The target is an EVE domain-containing protein from Sulfolobales, shown here as what may be a single domain: MYIVINGKINNFLFSLDDYLNRKSSFIKRFDEGIFIWGTSRLYSVEGPGTKVFLYLSRDEERGFDGCIVLSGVIKETGELKEKYWPEGEWPHYMAIKVSAIPKSVLENRDTKRWKCVTREELKKFNFRPLPGIQKLDDKIGEEIEIKLKS

The starting minibinder is: MTREEVAELALKFLKEFLPDFNVYLQYSTDEYLVWNLDGFFFVALSDGAVGVIDRNGMVVSKEPAPPFEELTEEELRELVRKAAEKVREEQQ

Folding the sequences together gives this model.
């Protein structure tokens, strides 16, 4: 089963830096290849083993037109008893074993150079990202995964 | 309508249809608006579509809608009415 979660680019950039450099004390509790995502609620949808896409919403100040930037598998969820992201209150976390992050996202600080699965491309799958958790048909999820890895 | 008009009118309609809820605009981003409804959420995308999010964070309904600039007050009222109906259905 696939789900899509929706987030903000500034939180993604923090988590990506932590994923790549393993800076935080929190990420060191997990094996390499784990991406930490803060959540406002403890997600009970399927739990461990669920496939996930991270969609980042549009940010006009950065000139960023929302896209899916990551696929992975949820390995663990739980309470976040320490401050992880610098802004906001995020009492829960999702630990994602990364399946794919586009090379252009890993290599470029300029988000305009990102080649990710865009909001326009998602419309071709008849999918509109909303800020909540959305279930995604397995067939469509597999097609998006292939596109994300290309 | 403008983003500000949608924010204000949807809040008004939500309070009308859900007078027993504590309703407020919680997030306003470039892509969407989100109103809190005692832990449920109504969400509206600036380029179309609305939805209801339950207290577990799951999207439990989606409706097509025009982009904000093409959205009329009458259309917004109907979308909000349907969202409120869904919230009450999910509350049971």
């Amino acid at each position: 089963m696939y789900i899509v979660i929706n987030g903000k680019i500034n939180n993604f950039l923090f988590s990506l830096d932590d994923y790549l450099n393993r800076k935080s004390s929190f990420i060191k509790r997990f094996d390499e290849g784990i991406f930490i995502w803060g959540t406002s609620r403890l997600y009970s949808v399927e739990g461990p083993g669920t496939k996930v896409f991270l969609y980042l919403s549009r940010d006009e100040e950065r000139g960023f037109d929302g896209c899916i930037v990551l696929s992975g598998v949820i390995k663990e969820t739980g309470e976040l008893k320490e401050k992880y992201w610098p802004e906001g209150e995020w009492p829960h976390y999702m630990a994602i074993k990364v399946s794919a992050i586009p090379k252009s996202v890993l290599e470029n600080r300029d988000t305009k150079r990102w080649k990710c699965v865009t909001r326009e491309e998602l419309k071709k799958f008849n999918f509109r990202p909303l800020p909540g958790i959305q279930k995604l048909d397995d067939k469509i999820g597999e097609e998006i995964e292939i596109k994300l890895k290309s | 309508m403008t983003r500000e008009e949608v924010a204000e009118l949807a809040l008004k309609f939500l309070k009308e249809f859900l007078p027993d809820f504590n309703v407020y605009l919680q997030y306003s981003t470039d892509e969407y608006l989100v109103w809190n409804l005692d832990g449920f959420f109504f969400v509206a995308l600036s380029d179309g579509a609305v939805g209801v999010i339950d207290r577990n964070g799951m999207v439990v309904s989606k409706e097509p809608a025009p982009p904000f600039e093409e959205l009329t007050e009458e259309e917004l009222r109907e979308l909000v009415r349907k969202a409120a109906e869904k919230v009450r259905e999910e509350q049971q």

Every structure and binding outcome here comes from computation, and none from measurement.

Binder Gly57 and Val59 form backbone hydrogen bonds with target Ile133, and Val59 also rests against target Leu130, Gly132 and Gln134. Following G57M and V59N, how does the candidate compare with the starting design?

It is predicted to bind far worse, so the start remains the parent sequence, the best design so far. No reliable pose emerges. Crowding at position 57 or a polar side chain in Val59's hydrophobic niche may disrupt the backbone pairing.

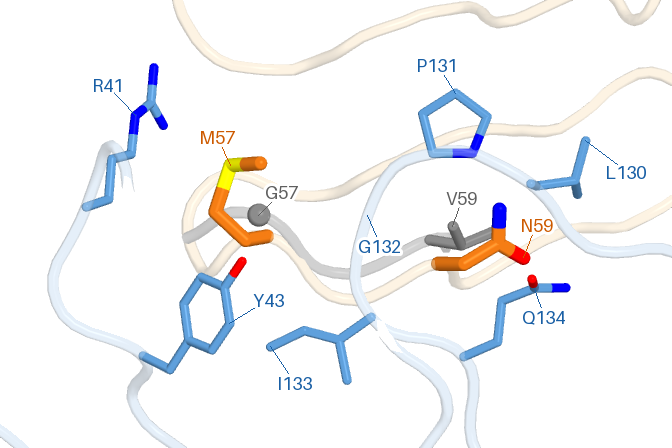
G57M and V59N near target Leu130 and Ile133, with old side chains gray, new ones orange and target residues blue. Each close-up shows one of several predicted models, with close polar atoms joined by dashes; the text counts only contacts that most of the models share.

Binder Asp30 touches target Glu60, and binder Leu45 touches target Leu130. Binder Glu31 hydrogen-bonds to target Tyr55 and the Arg58 backbone and forms a salt bridge with Arg119. What impact do D30A, E31P and L45Y have on binding strength?

Predicted binding strength decreases, and the edits are dropped. Ala30 has no lasting contact, Pro31 only grazes target Arg58, and Tyr45 meets target Pro129. Losing Glu31's polar network probably outweighs the contacts gained elsewhere.

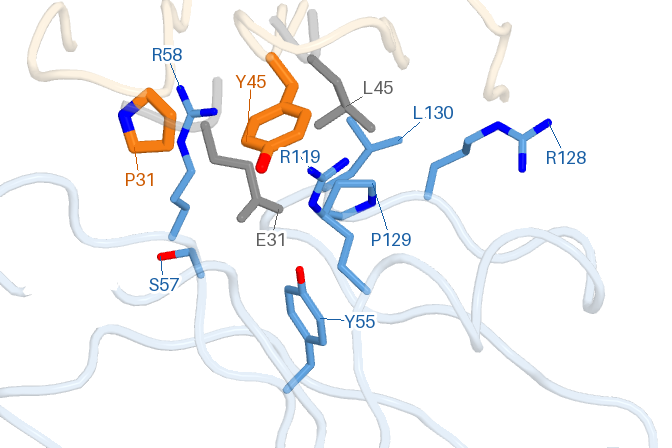
E31P and L45Y with target Tyr55, Arg58, Arg119 and Pro129.

Binder Tyr32 lies against target Pro131, while binder Asp38 has no stable target partner. What happens to affinity when Y32F and D38N are introduced?

Predicted affinity holds about steady, and the parent sequence stays. Phe32 keeps the proline contact and Asn38 remains unengaged, suggesting that the ring matters more here than its hydroxyl.

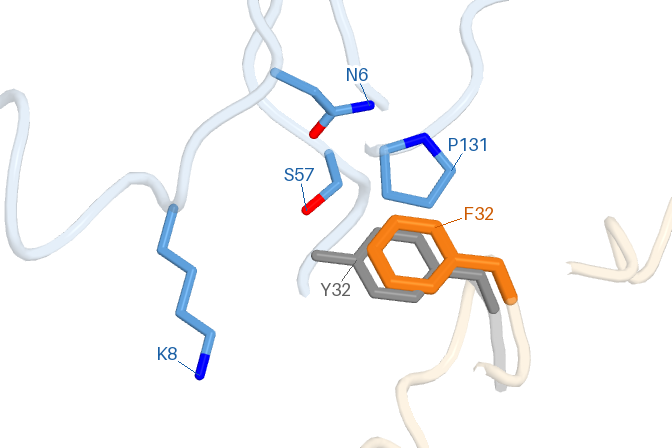
Y32F with target Asn6 and Pro131.

Binder Lys62 leans on target Leu130, and binder Val80 sits in a helix without lasting target contact. Following K62E and V80M, how does the candidate compare with the parent sequence?

It is predicted to bind better and becomes the parent sequence. Glu62 still touches Leu130, and Met80 gains no partner. A negative charge may suit the neighborhood of target Arg128, but the contacts do not explain the gain or assign it to either edit.

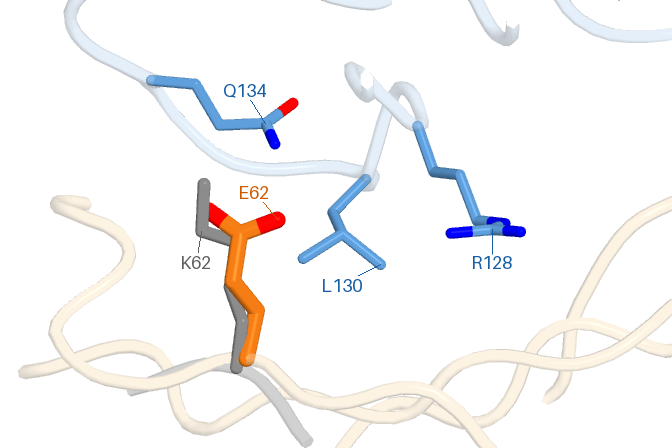
K62E with target Arg128, Leu130 and Gln134.

Binder Tyr32 touches target Pro131, while the backbones of binder Arg55 and Gly57 bond to target Arg41 and Ile133, respectively. How do Y32Q, R55Y and G57F affect binding strength?

Computed binding strength decreases sharply, and the candidate is set aside. It cannot be placed on the target with confidence. Removing the ring at 32 or forcing a large one into the loop at 57 could be responsible.

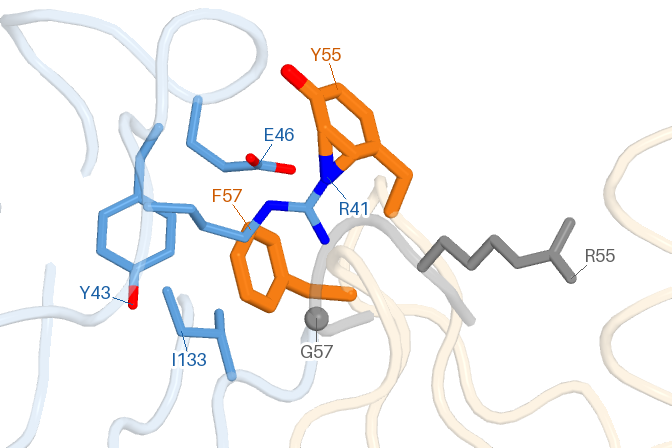
G57F and R55Y with target Arg41, Tyr43 and Ile133.

On the binder's strands, Phe41 grazes target Arg41 and Ile53 rests on target Gly132. Binder Val59 holds the target loop around Ile133. What happens to affinity with F41Y, I53L and V59Y?

Predicted affinity falls steeply, so the parent sequence stands. Tyr41 and Leu53 make only faint contacts. Tyr59 touches target Leu130 and bonds to the Pro131 backbone, but loses the pairing with Ile133. The ring is plausibly too large for valine's place, although no edit is tested alone.

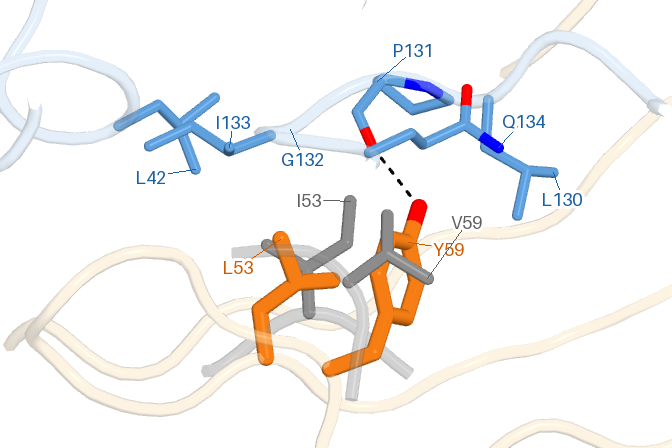
V59Y and I53L with the target loop from Leu130 to Gln134.

Binder Glu31 engages target Tyr55, Ser57, Arg58 and Arg119, while binder Gly51, in a strand, just brushes target Leu130. Following E31K and G51N, how does binding compare with that of the parent sequence?

The candidate is expected to bind far worse and is discarded. With no dependable pose, the cause is an inference: lysine would repel target Arg119 where glutamate attracts it, and Asn51 may add crowding.

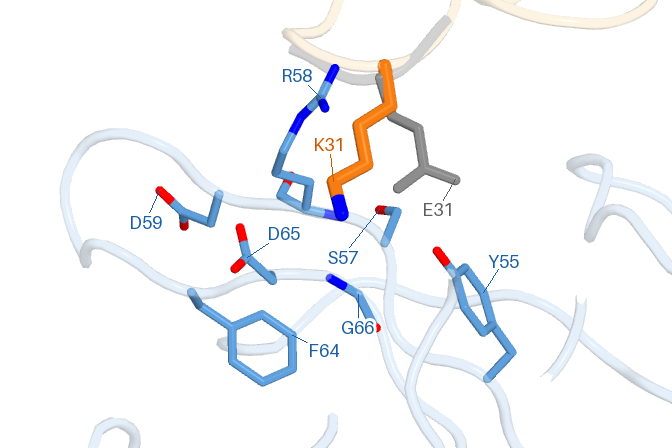
E31K, laid onto the earlier design's pose, with target Tyr55, Ser57 and Arg58.

Binder Asp30 hydrogen-bonds with target Arg58 and Glu60, despite the like charges of target Asp59 and Glu60. Binder Asp47 forms salt bridges with target Arg119 and Lys123. What is the impact of D30S and D47Y on binding strength?

Modelled binding strength decreases, and neither edit is kept. Ser30 scarcely reaches Glu60, Tyr47 lies against Arg58 and Arg119 without salt bridges, and binder Glu31 loses target Tyr55 and Ser57. These losses seem to cost more than any relief from repulsion returns.

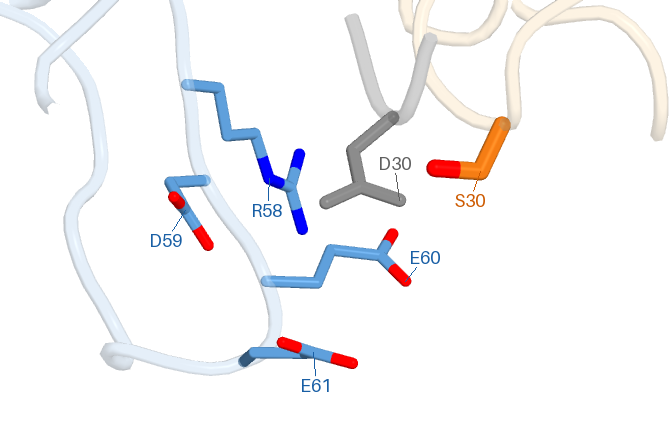
D30S with target Arg58, Asp59 and Glu60.

Binder Val34, in a strand, lightly touches target Pro131, and binder Arg55 bonds through its backbone to target Arg41. What happens to affinity when V34L and R55Y are introduced?

Computed affinity is about the same, leaving the parent sequence in place. Leu34 sits more closely against Pro131, without evident benefit. Tyr55 keeps the bond to Arg41, probably because a backbone bond does not require arginine's side chain.

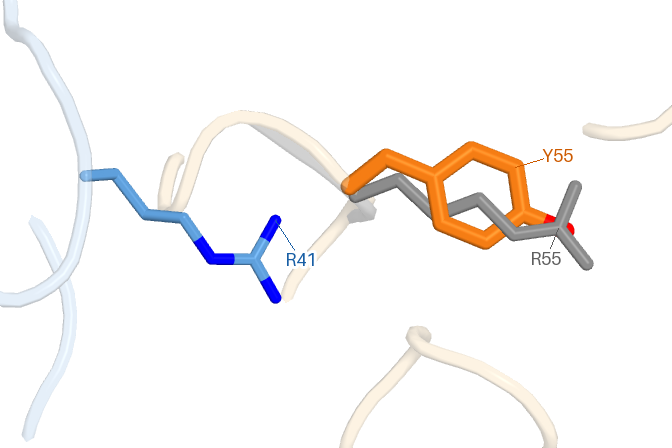
R55Y with target Arg41.

Binder Tyr32, Arg55 and Glu62 contact target Pro131, Arg41 and Leu130, respectively. Following Y32F, R55K and E62I, how does the candidate compare with the parent sequence?

It is predicted to bind worse and is not carried forward. Phe32 and Ile62 keep their partners, but Lys55 only skims Arg41, and binder Asp30 and Ser46 lose hydrogen bonds to target Arg58. Since Y32F appears tolerated earlier, the lost bonds or the missing charge at 62 are likelier causes.

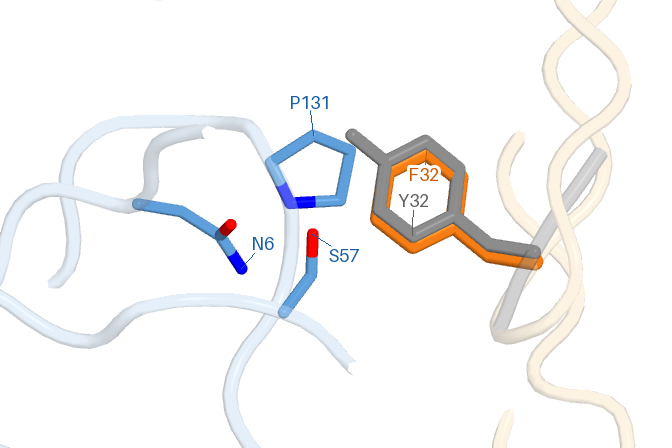
Y32F with target Asn6, Ser57 and Pro131.

Binder Asp47 pairs with target Arg119 and Lys123, binder Val50 grazes target Leu130, and binder Gly57 bonds to target Ile133. What do D47P, V50M and G57S do to binding strength?

Predicted binding strength is essentially unaffected, and the parent sequence stays. Pro47 trades the salt bridges for a backbone bond to Arg119, Met50 remains peripheral, and Ser57 preserves the Ile133 pairing. Position 57 apparently has room for a small side chain, and new contacts between binder Tyr32 and target Asn6 may offset losses elsewhere.

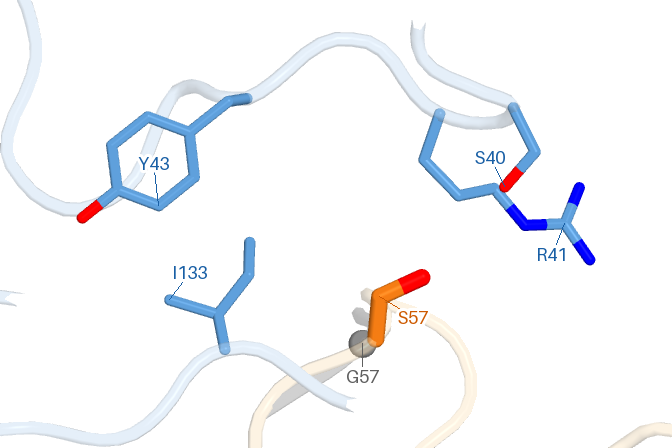
G57S with target Arg41, Tyr43 and Ile133.

Binder Met58 lies against target Ile133 and Lys135, while the backbone of binder Arg55 holds target Arg41. What happens to affinity with R55Y and M58K?

Predicted affinity falls a long way, and both edits are dropped. Tyr55 retains its backbone bond, but Lys58 makes only glancing contact with target Ser44, Glu46 and Ile133. Given the earlier tolerance of R55Y, M58K is the main suspect: it gives up hydrophobic packing and may be repelled by target Lys135.

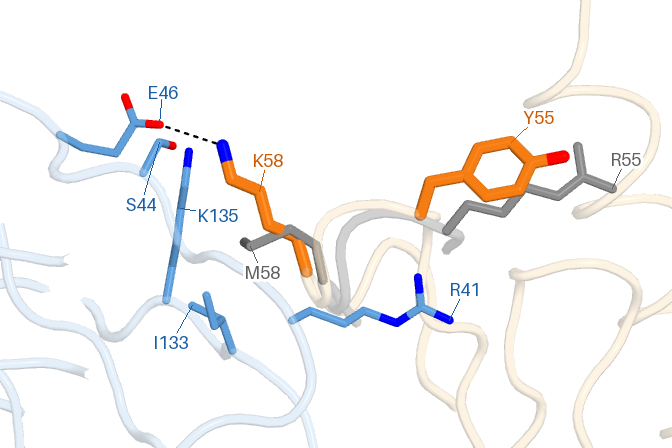
M58K and R55Y with target Arg41, Ile133 and Lys135.

Binder Val43, in a strand, nestles against target Leu130 and Pro131. Binder Asp47 forms its salt bridges, and binder Arg55 bonds to target Arg41. Following V43Y, D47I and R55V, how does the candidate compare with the parent sequence?

It is modelled to bind far worse and is set aside. No trustworthy bound arrangement appears. Tyrosine may be too bulky to fit between the binder's sheet and the target loop, though the other edits could contribute.

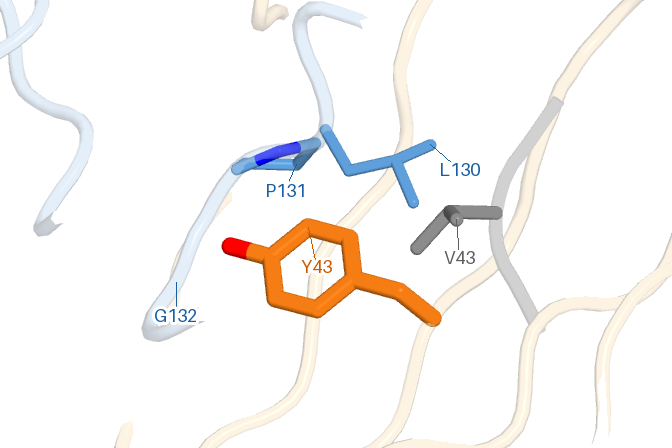
V43Y with target Leu130, Pro131 and Gly132.

Within one binder strand, Phe40 has no lasting target contact and Ser46 hydrogen-bonds to target Arg58. What impact do F40E and S46E have on binding strength?

Predicted binding strength increases, making this candidate the parent sequence. Binder Glu46 takes over the salt bridge to target Arg119 from binder Asp47, and binder Ala44 and Ile53 settle against target Pro131. Glu40 finds no partner. Extra negative charge may suit this arginine-rich surface, but the two edits' shares are unresolved.

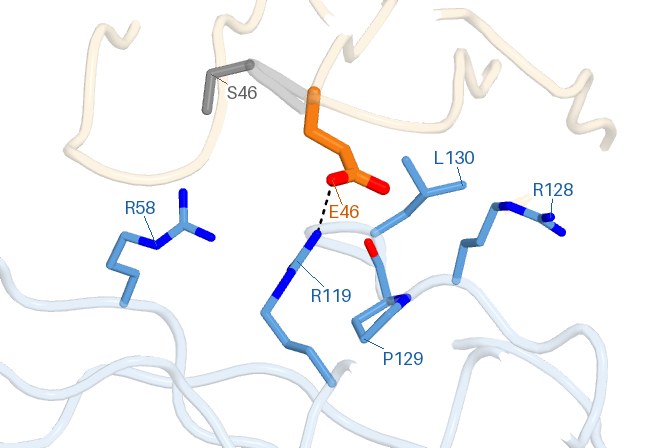
S46E with target Arg58 and Arg119.

Binder Tyr32 rests on target Pro131, and binder Pro64, in a strand, makes no stable target contact. What happens to affinity when Y32F and P64K are introduced?

Computed affinity falls, and the parent sequence is retained. Phe32 spreads across target Asn6, Pro129, Leu130 and Pro131, while Lys64 lies against target Arg128. Those adjacent positive charges could carry a cost in this setting, but the contacts alone do not settle the cause.

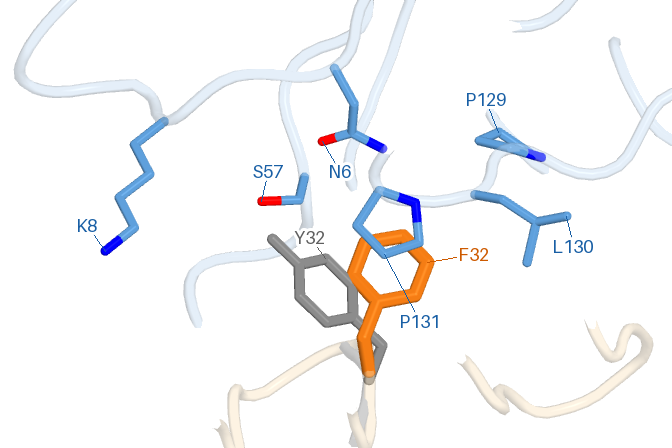
Y32F with target Asn6, Pro129, Leu130 and Pro131.

Binder Glu62 touches target Leu130 and hydrogen-bonds to Gln134, with binder Tyr32 still on target Pro131. Following Y32F and E62T, how does binding compare with that of the parent sequence?

The candidate is expected to bind worse and is dropped. Phe32 again makes its broader contacts, while Thr62 keeps Leu130 but loses Gln134. Both candidates that replace Glu62 fare worse, which suggests its charge or reach is useful, although both also carry Y32F.

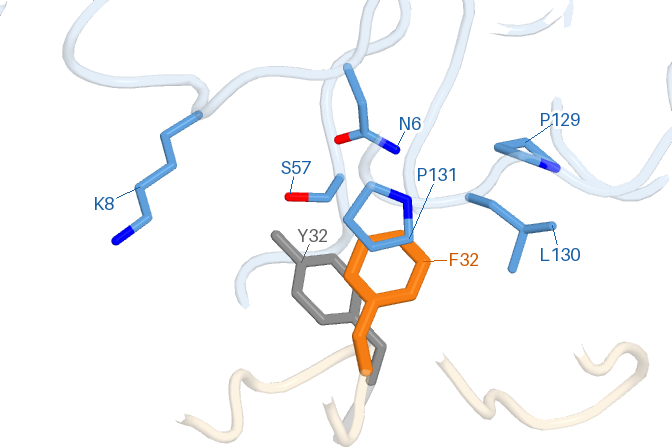
Y32F with target Asn6 and the stretch from Pro129 to Pro131.

Binder Glu46 forms a salt bridge with target Arg119, binder Tyr32 touches target Pro131, and binder Pro64 is unengaged. How do Y32F, E46S and P64K affect binding strength?

Predicted binding strength increases, and all three edits are kept. Phe32 makes its broader contacts, Lys64 meets target Arg128, Ser46 just brushes target Pro129, and binder Asp47 gains a salt bridge with target Arg58. Y32F and P64K fare worse without E46S, so restoring serine makes the difference in this background, perhaps by letting the neighboring Asp47 reposition.

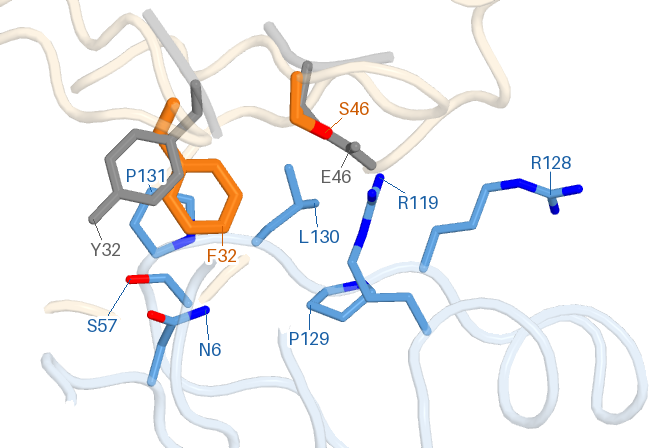
Y32F and E46S with target Asn6, Arg119, Pro129 and Pro131.

This last candidate is the best overall and is predicted to bind far better than the start. It carries Y32F, F40E, K62E, P64K and V80M: MTREEVAELALKFLKEFLPDFNVYLQYSTDEFLVWNLDGEFFVALSDGAVGVIDRNGMVVSEEKAPPFEELTEEELRELMRKAAEKVREEQQ

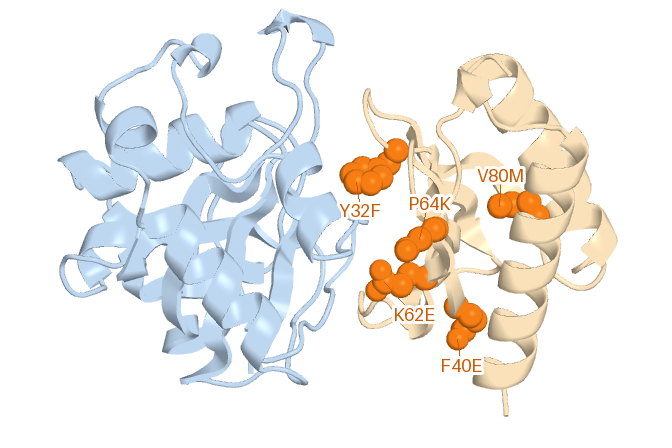
The final complex, with the target pale blue, the binder pale orange and side chains that differ from the start as orange spheres.

The predictions favor a binder that grips two parts of this target. Along the target loop from Pro129 to Lys135, they favor backbone pairing and snug hydrophobic packing: glycine or serine at binder position 57, methionine at 58, valine at 59 and an aromatic ring at 32, with glutamate at 62 reaching target Gln134. Around target Tyr55, Arg58 and Arg119, they favor acidic partners, led by binder Glu31 and supported by Asp30 and Asp47. The better residue at binder position 46 appears to depend on the rest of the sequence, and position 55 can accept tyrosine with its backbone bond intact.

Judging from edits made in combination, the predictions disfavor bulky side chains at binder positions 43, 57 and 59, a polar replacement for Val59, lysine at 31 or 58, and the loss of glutamate at 62.